# An antibody Fv against the ribosomal silencing factor RsfS

The surface covered by this antibody fragment on the bacterial ribosomal silencing factor RsfS spanned several strands, a helical stretch and neighbouring loops, mixing aromatic and aliphatic side chains with charged ones.

Target sequence: MLMNDNPKKPVDGTPTTESTDEVAGPTASNEDLARAAVDETSEHLGSDIVLLDTRGISSFADFFVIVSGETDRHIESMADDISRRVRAMGVHITHREGSGRGGWVLLDFTGFVVHLFTREQRVRYGLEQLWSRATEIVRVQ

Starting design: VH: EVQLVESGGGLVQPGGSLRLSCAASGFTFSNYRMNWVRQAPGKGLEWVSWINSDGSSTYYADSVKGRFTISRDNAKNSLSLQMNSLRDEDTAVYYCARPRGNSPFGGMDVWGQGTTVTVSS VL: DIQMTQSPSSVSASVGDRVTITCRASQGINLALAWYQQKPGKAPKFLIYAADHLQSGVPSRFSGSGSGTDFTLTISSLQPEDFATYYCLQNNSRPLTFGGGTKVEIK

Backbone model:
Amino acid sequence: MLMNDNPKKPVDGTPTTESTDEVAGPTASNEDLARAAVDETSEHLGSDIVLLDTRGISSFADFFVIVSGETDRHIESMADDISRRVRAMGVHITHREGSGRGGWVLLDFTGFVVHLFTREQRVRYGLEQLWSRATEIVRVQ
Amino acid sequence: EVQLVESGGGLVQPGGSLRLSCAASGFTFSNYRMNWVRQAPGKGLEWVSWINSDGSSTYYADSVKGRFTISRDNAKNSLSLQMNSLRDEDTAVYYCARPRGNSPFGGMDVWGQGTTVTVSS
Amino acid sequence: DIQMTQSPSSVSASVGDRVTITCRASQGINLALAWYQQKPGKAPKFLIYAADHLQSGVPSRFSGSGSGTDFTLTISSLQPEDFATYYCLQNNSRPLTFGGGTKVEIK
């Protein structure tokens, strides 16, 4: 097994302060973006977080993130934070639908889609049963 | 204002070909999958084909598979339907339609006014 | 393929009447149902998505309900401009399929 020896390389020895907001490459993959959305919801205490690989199954997107929130405001807050995180990675939201009051918010980033639900609406919408053949890449309770 | 405008319809003999176009404006076309839907005279709506946002995936109704080709040019905000080996039953008004989003819950929220294809001997 | 069965195929009604149109899916489609209005010579007009969400600009006399397989479009007080044909659409699975339509006519 390779040793996990990853000391940070010093920046070219320049004494000046360097910005750390440089983005690697022109775009992250859709999987990378979807995983970042998972991380964001987990950091903000989203529950029952699922990342599905729907390539070859869904006509709508390559990946779906499904998450439950505790309250209307929690869902709205996570939606805003996810959108900001993904935009910082170079991808703007293409469509946002629903509201925390309705217990369902959809964030459409073209290559992947995030669904935020209250627990009740998650059962009612039943997306996981719809895509039961999809590969679960991530599940966070 | 979000608009879709179809063109290219006309009268054609069976076995002939036509190419339909749909010009999109008022939204970022490259972010949306697109659909063709048709309606035969006096009949209901029938989904024909769709294409994903970058053009890498296409799907067709069985009634047109192998004869019709959907394509898009995102630089020109244009959707196309190449129709070959036309039959009498292809006579219809053809609509292009934009989905509300990349979700099964959205439906198609913007439609063009349609272009008429008549296949007649 | 998911078949969508609309009923009735037509209804005769007067201005002010309550009109109810049903749509039944051959298998579960959750909330992946939309409703459209179409007048002769015109494109379909989008009314309702996600079974019960009204599109912006659609009058509040229109409402949708249902989930799974059984869905309803209701017009609470029919207006002159509501005489048209109504279609449901399932967007759950390929191929996308429409109901056969319900024509709402002047009595």

Every effect on binding described here, like every structure, was predicted by computation rather than measured. Binder residues are labelled VH or VL, and numbering is sequential along each chain. Each mutant was made from the template, the best design up to that point, and compared with it.

Mutant 1. VH Tyr59→His was expected to bind about as well as the template, which was retained. The tyrosine in CDR-H2 only grazed target Ser59, and histidine found no lasting partner, so little appeared to depend on this side chain.

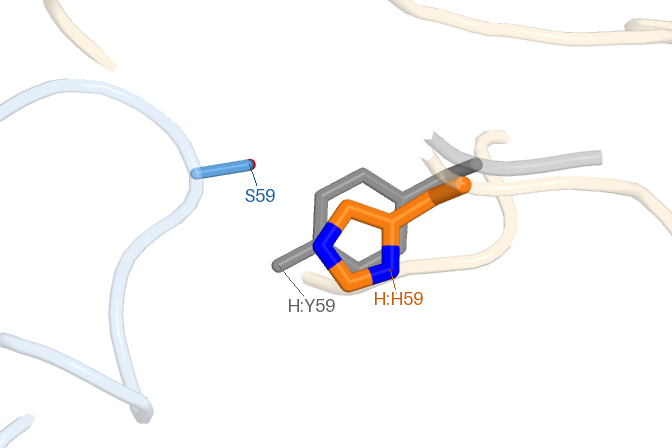
VH Tyr59→His near target Ser59, with the old side chain gray, the new one orange and the target blue. Only one of the repeated predictions is pictured each time, with dashes for its possible hydrogen bonds; the text counts only contacts that most of the models share.

Mutant 2. VH Ser103→Gln was expected to be a weaker binder. The serine in CDR-H3 lay lightly against target Phe60, Trp104, Leu106 and His115. Glutamine may have been too long for that space, although the mutant could not be placed reliably.

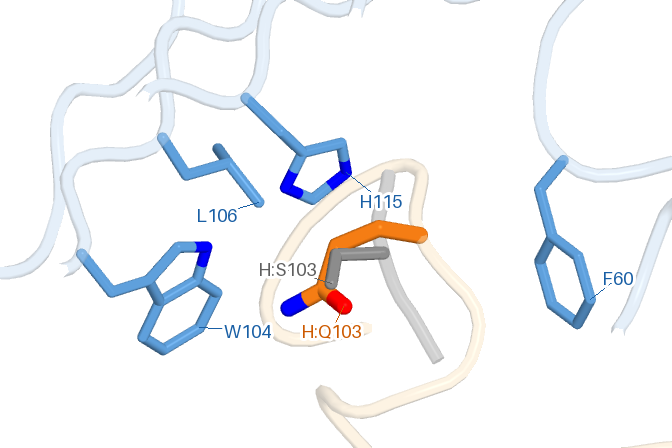
VH Ser103→Gln among target Phe60, Trp104, Leu106 and His115.

Mutant 3. With VH Asn102→Asp, a much weaker binder was expected. The asparagine had rested against target Phe60 and Asp108, forming hydrogen bonds to the latter, including one through the backbone. The new geometry was uncertain, but aspartate is nearly identical in size, which points to chemistry: it removed a hydrogen-bond donor and probably set two negative charges side by side.

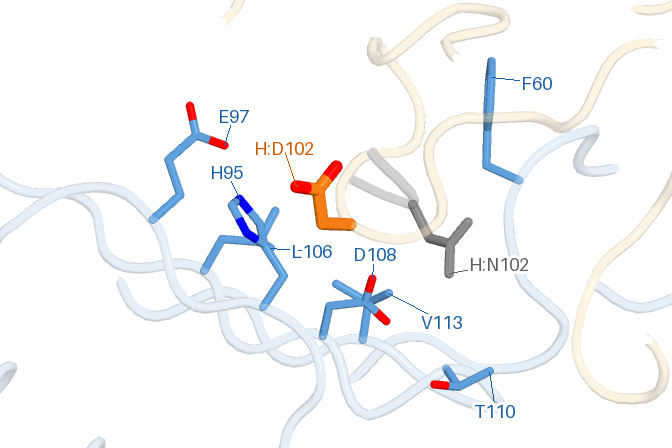
VH Asn102→Asp with target residues including Phe60 and Asp108.

Mutant 4. VL Leu31→Ile/Tyr49→His gave a design expected to bind more weakly. The CDR-L1 leucine had touched target Arg124 and Tyr125, while the framework tyrosine hydrogen-bonded to target Glu97. Altered branching or shorter reach could have been responsible; no dependable structure emerged, and the two effects were not separated.

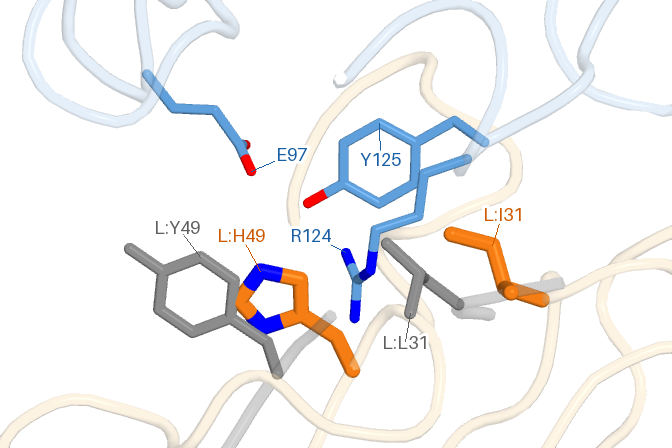
VL Leu31→Ile/Tyr49→His beside target Glu97, Arg124 and Tyr125.

Mutant 5. VH Gly101→Ala/Asn102→Ile with VL Leu31→Asn/Tyr49→Phe was expected to be a far weaker binder. Its contacts could not be established. Isoleucine and phenylalanine lack the polar groups suited to target Asp108 and Glu97, a plausible cost, though the other changes may also have contributed.

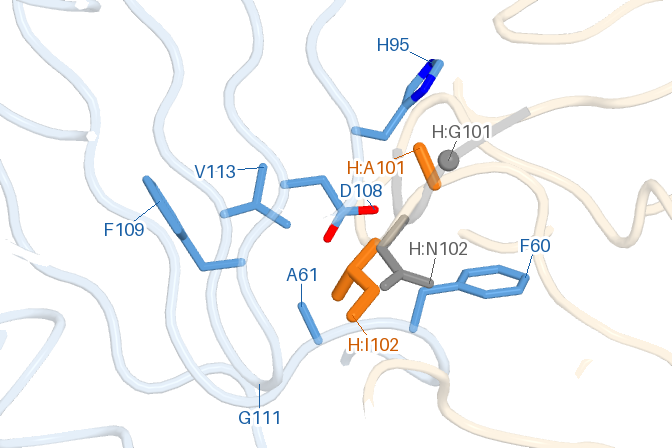
VH Gly101→Ala/Asn102→Ile near target Phe60, His95 and Asp108.

Mutant 6. For VL Leu31→Tyr, the expectation was a weaker binder. Leucine had fitted against target Arg124 and Tyr125 in the helical stretch. The larger, rigid ring may have crowded them, but there was no trustworthy model to confirm this.

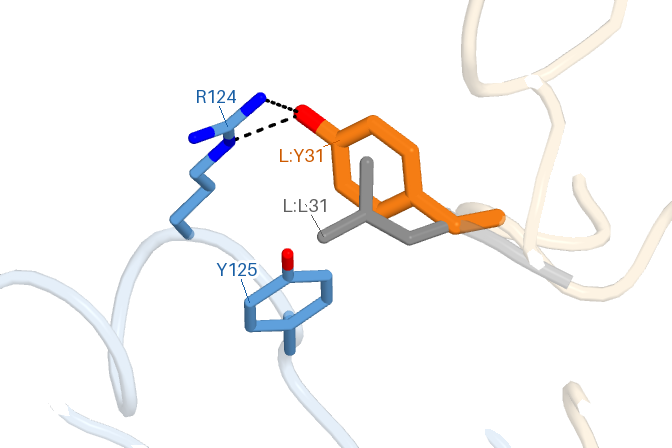
VL Leu31→Tyr beside target Arg124 and Tyr125.

Mutant 7. VH Arg33→Met/Pro104→Val was expected to weaken binding. Both original residues met target Phe60, and the proline also reached target Trp131. The mutant's placement remained unresolved. Losing the proline ring may have loosened CDR-H3, but that change was not tested alone.

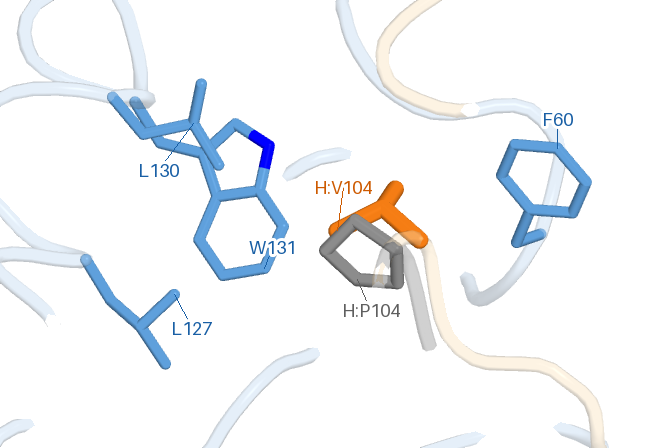
VH Pro104→Val with target Phe60, Leu127, Leu130 and Trp131.

Mutant 8. VH Ser103→Leu/Phe105→Ile with VL His53→Gly/Arg94→Lys was expected to make a much weaker binder. In the template, VH Phe105 nestled among target Trp104, His115, Tyr125 and Leu127, and VL Arg94 hydrogen-bonded to target Ser59; the other two residues made only glancing contact. Removing a ring from that aromatic cluster was one possible cause, although no reliable arrangement was obtained.

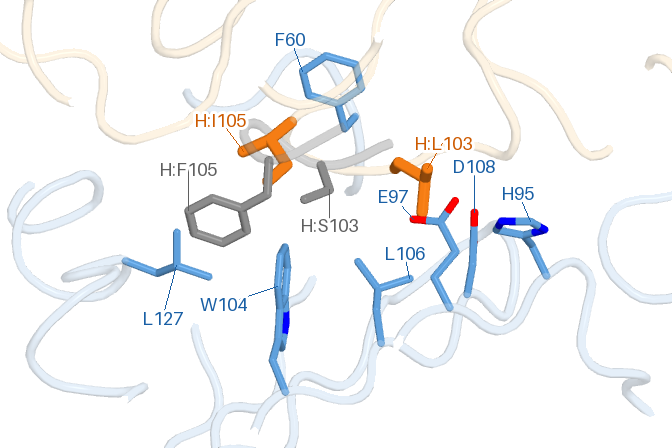
VH Ser103→Leu/Phe105→Ile near target Phe60, Trp104, Leu106 and Leu127.

Mutant 9. VH Arg33→Phe with VL Asn92→Val was expected to be a stronger binder and became the template. Where arginine had met only target Phe60, phenylalanine covered Ser59, Phe60 and Ala61. Valine settled against target Leu130, which asparagine had scarcely reached. The Fv also shifted, bringing VH Phe105 and VL Asn30 onto that leucine; VL Asn30 gained a hydrogen bond to target Gln129 but lost its packing against Gly126. Better nonpolar coverage probably explained the pair's benefit.

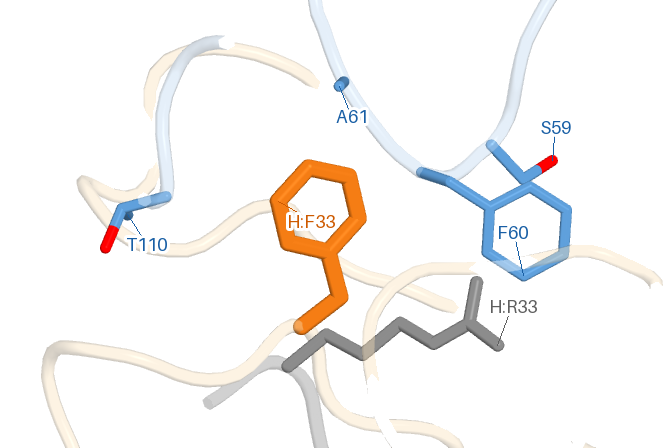
VH Arg33→Phe beside target Ser59, Phe60, Ala61 and Thr110.

Mutant 10. VH Asn31→Ser left expected binding essentially unchanged and was not adopted. Serine kept the CDR-H1 contact with target Thr94 and added a backbone hydrogen bond to Thr110. Meanwhile VL Arg94 lost one to the backbone of target Ser58, perhaps cancelling the gain.

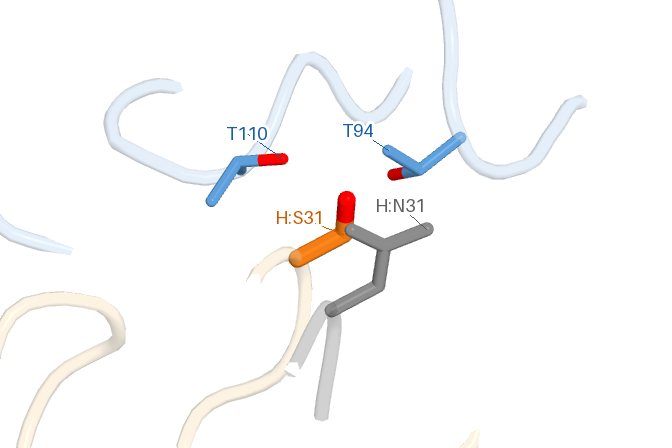
VH Asn31→Ser with target Thr94 and Thr110.

Mutant 11. From VH Arg100→Met with VL Asn30→Val, a weaker binder was expected. Methionine lay against target His95 and Glu97 but could not keep the salt bridge to Glu97. Valine likewise stayed in contact while surrendering hydrogen bonds to target Gln129 and the backbone of Tyr125 and Gly126. Nonpolar contact seemed a poor substitute for these polar pairings.

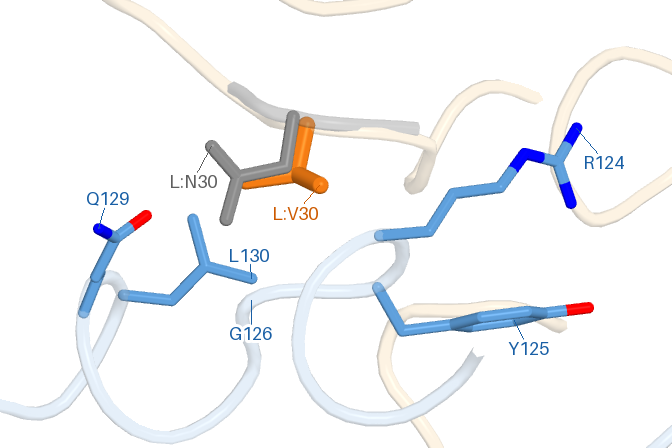
VL Asn30→Val near target Tyr125, Gly126, Gln129 and Leu130.

Mutant 12. VH Phe33→Arg with VL Asn30→Tyr/His53→Asn/Val92→Asn was expected to be a far weaker binder. It reversed both changes of mutant 9, and tyrosine made none of the hydrogen bonds of VL Asn30. VL position 53 remained marginal. The restored arginine bonded to the backbone of target Ser59 and Phe60, apparently without compensating.

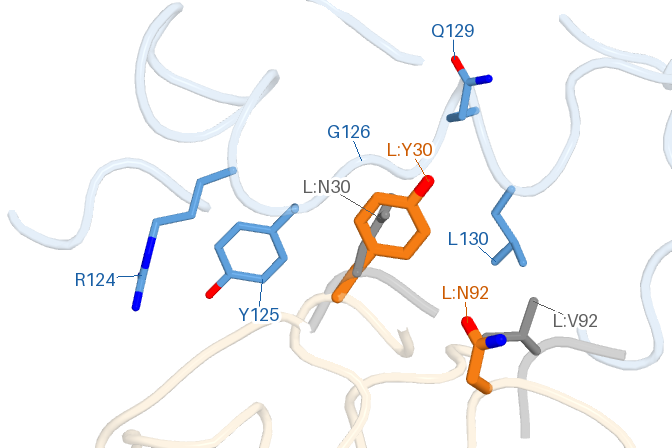
VL Asn30→Tyr/Val92→Asn near target Tyr125, Gly126, Gln129 and Leu130.

Mutant 13. Combining VH Ser103→Tyr with VL Asn30→Leu/Leu31→Val/Asp52→Thr produced what was expected to be a much weaker binder. VL lost the hydrogen bonds from position 30, along with both the leucine's contact and the aspartate's salt bridge with target Arg124. The tyrosine reached target His95, Leu106 and Val113, but adjacent VH Asn102 lost packing and a hydrogen bond with target Asp108, suggesting that the ring displaced it.

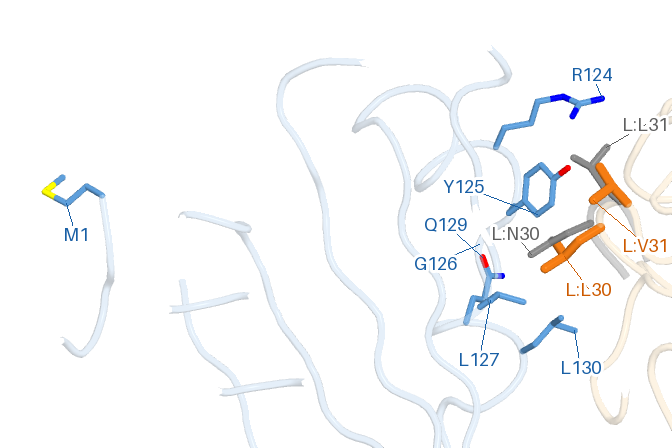
VL Asn30→Leu/Leu31→Val near target Arg124, Tyr125, Gly126 and Leu130.

Mutant 14. VH Trp50→Asn was expected to give a stronger binder and was carried forward. Tryptophan in CDR-H2 had touched and hydrogen-bonded to target Ser59; asparagine kept the contact and bonded to its backbone. New hydrogen bonds joined VL Asn91 to that serine and VH Asn31 to target Thr110, while VL Arg94 lost one to target Gly56. The smaller residue may have let the loop settle differently.

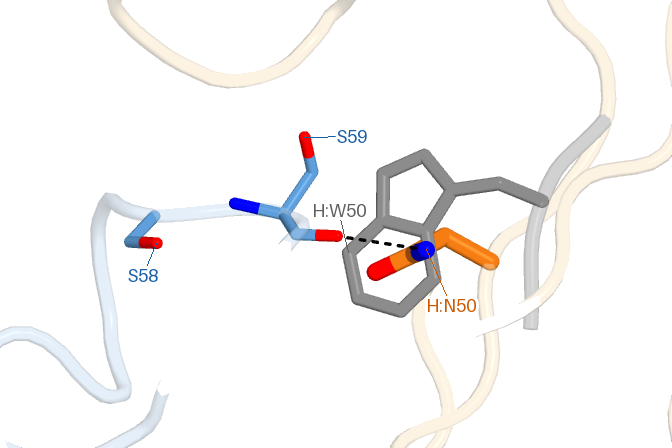
VH Trp50→Asn beside target Ser58 and Ser59.

Mutant 15. VH Phe33→Arg/Gly101→His was expected to be neither stronger nor weaker, so the template stood. Arginine touched only target Phe60, whereas histidine reached His95, Leu106 and Asp108, beyond glycine's range. As the Fv shifted, CDR-H3 gained further contacts, but VH Asn50 left target Ser59 and VH Asn31 lost its bond to target Thr110. Gains and losses seemed to balance.

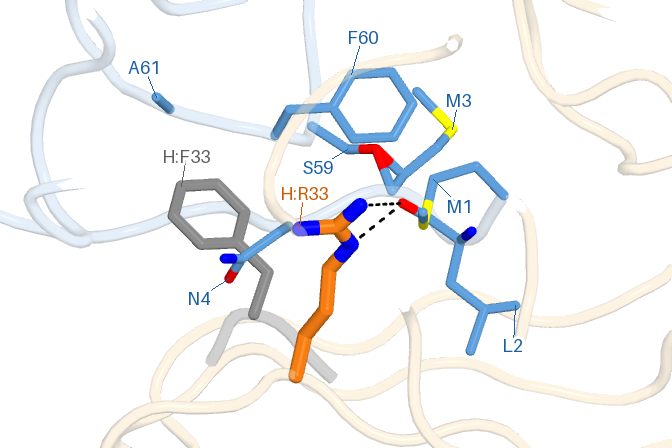
VH Phe33→Arg with target residues including Ser59, Phe60 and Ala61.

Mutant 16. VH Phe33→Arg alone was expected to be a weaker binder. Arginine formed a salt bridge with target Asp62 and hydrogen bonds to the backbone of Ser59 and Phe60, yet gave up Ala61, and VH Asn31 and Asn50 again lost their hydrogen bonds. The comparison favored phenylalanine over arginine and implied that histidine had offset this cost in mutant 15.

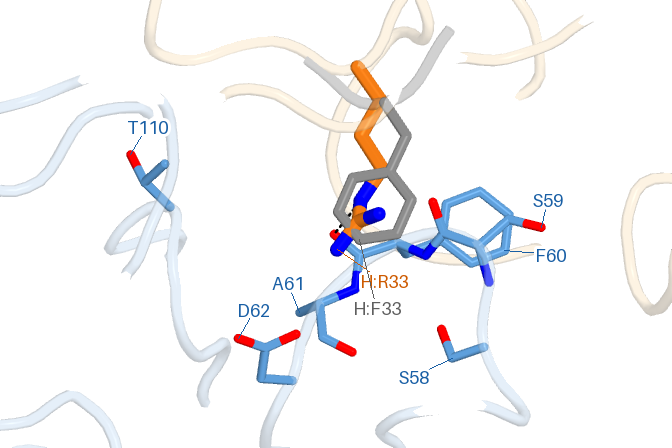
VH Phe33→Arg near target Ser59, Phe60, Ala61 and Asp62.

Mutant 17. With VH Asn31→Ser/Phe33→Val/Asn50→Trp/Gly101→His, a stronger binder was expected, and all four changes were kept. Histidine lay across target His95, Glu97, Trp104 and Leu106. VH Asn102 gained a backbone hydrogen bond to target Asp108, and VH Phe105 reached target His115. Tryptophan preserved the bond to the backbone of target Ser59, while valine only brushed that loop and serine lacked the bond to target Thr110. Histidine was the likeliest contributor, consistent with mutants 15 and 16, but was not isolated here.

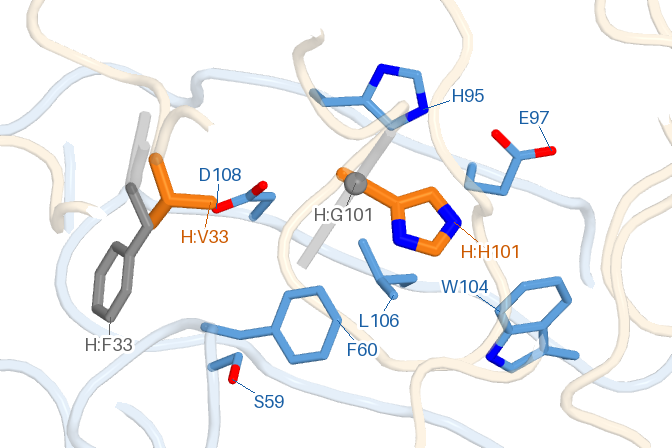
VH Phe33→Val/Gly101→His near target Ser59, Phe60, His95, Glu97, Trp104 and Leu106.

Mutant 17 was the best design overall and was expected to be a much stronger binder than the starting Fv. Its net changes were VH Asn31→Ser/Arg33→Val/Gly101→His and VL Asn92→Val.

Final design: VH: EVQLVESGGGLVQPGGSLRLSCAASGFTFSSYVMNWVRQAPGKGLEWVSWINSDGSSTYYADSVKGRFTISRDNAKNSLSLQMNSLRDEDTAVYYCARPRHNSPFGGMDVWGQGTTVTVSS VL: DIQMTQSPSSVSASVGDRVTITCRASQGINLALAWYQQKPGKAPKFLIYAADHLQSGVPSRFSGSGSGTDFTLTISSLQPEDFATYYCLQNVSRPLTFGGGTKVEIK

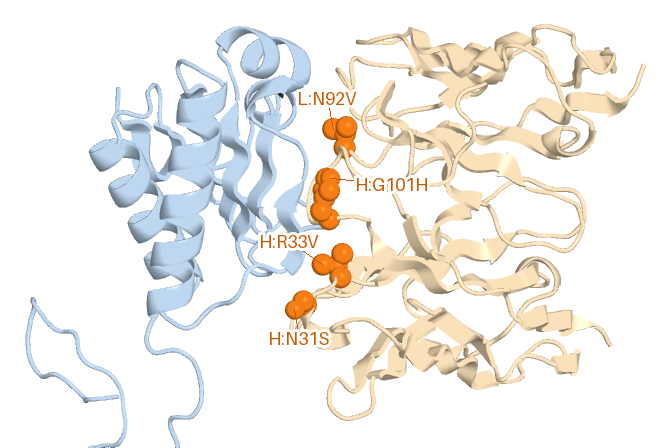
The final complex, with the target pale blue, the binder pale orange and side chains that differ from the start as orange spheres.

The predictions favored an interface centred on CDR-H3: cationic VH Arg100 opposite target Glu97, VH His101 across the strands, and neutral, hydrogen-bonding VH Asn102 at target Asp108. Small VH Ser103 and the rings of VH Pro104 and Phe105 faced the aromatic and aliphatic patch, although those rings were only replaced alongside other changes.

Around the helical stretch, the favored designs kept hydrogen-bonding VL Asn30 and aliphatic VL Leu31 and Val92, with VL Tyr49 bonding to target Glu97 on the strands; most of this evidence also came from combined changes. At the target loop bearing Ser59 and Phe60, they had a nonpolar residue at VH 33 and a hydrogen-bond donor, asparagine or tryptophan, at VH 50. VH 31 and 59 tolerated the substitutions tried.

The predictions argued against an acid facing target Asp108, extra bulk at VH 103 or VL 31, arginine at VH 33, and exchanging established salt bridges and hydrogen bonds for nonpolar contact alone.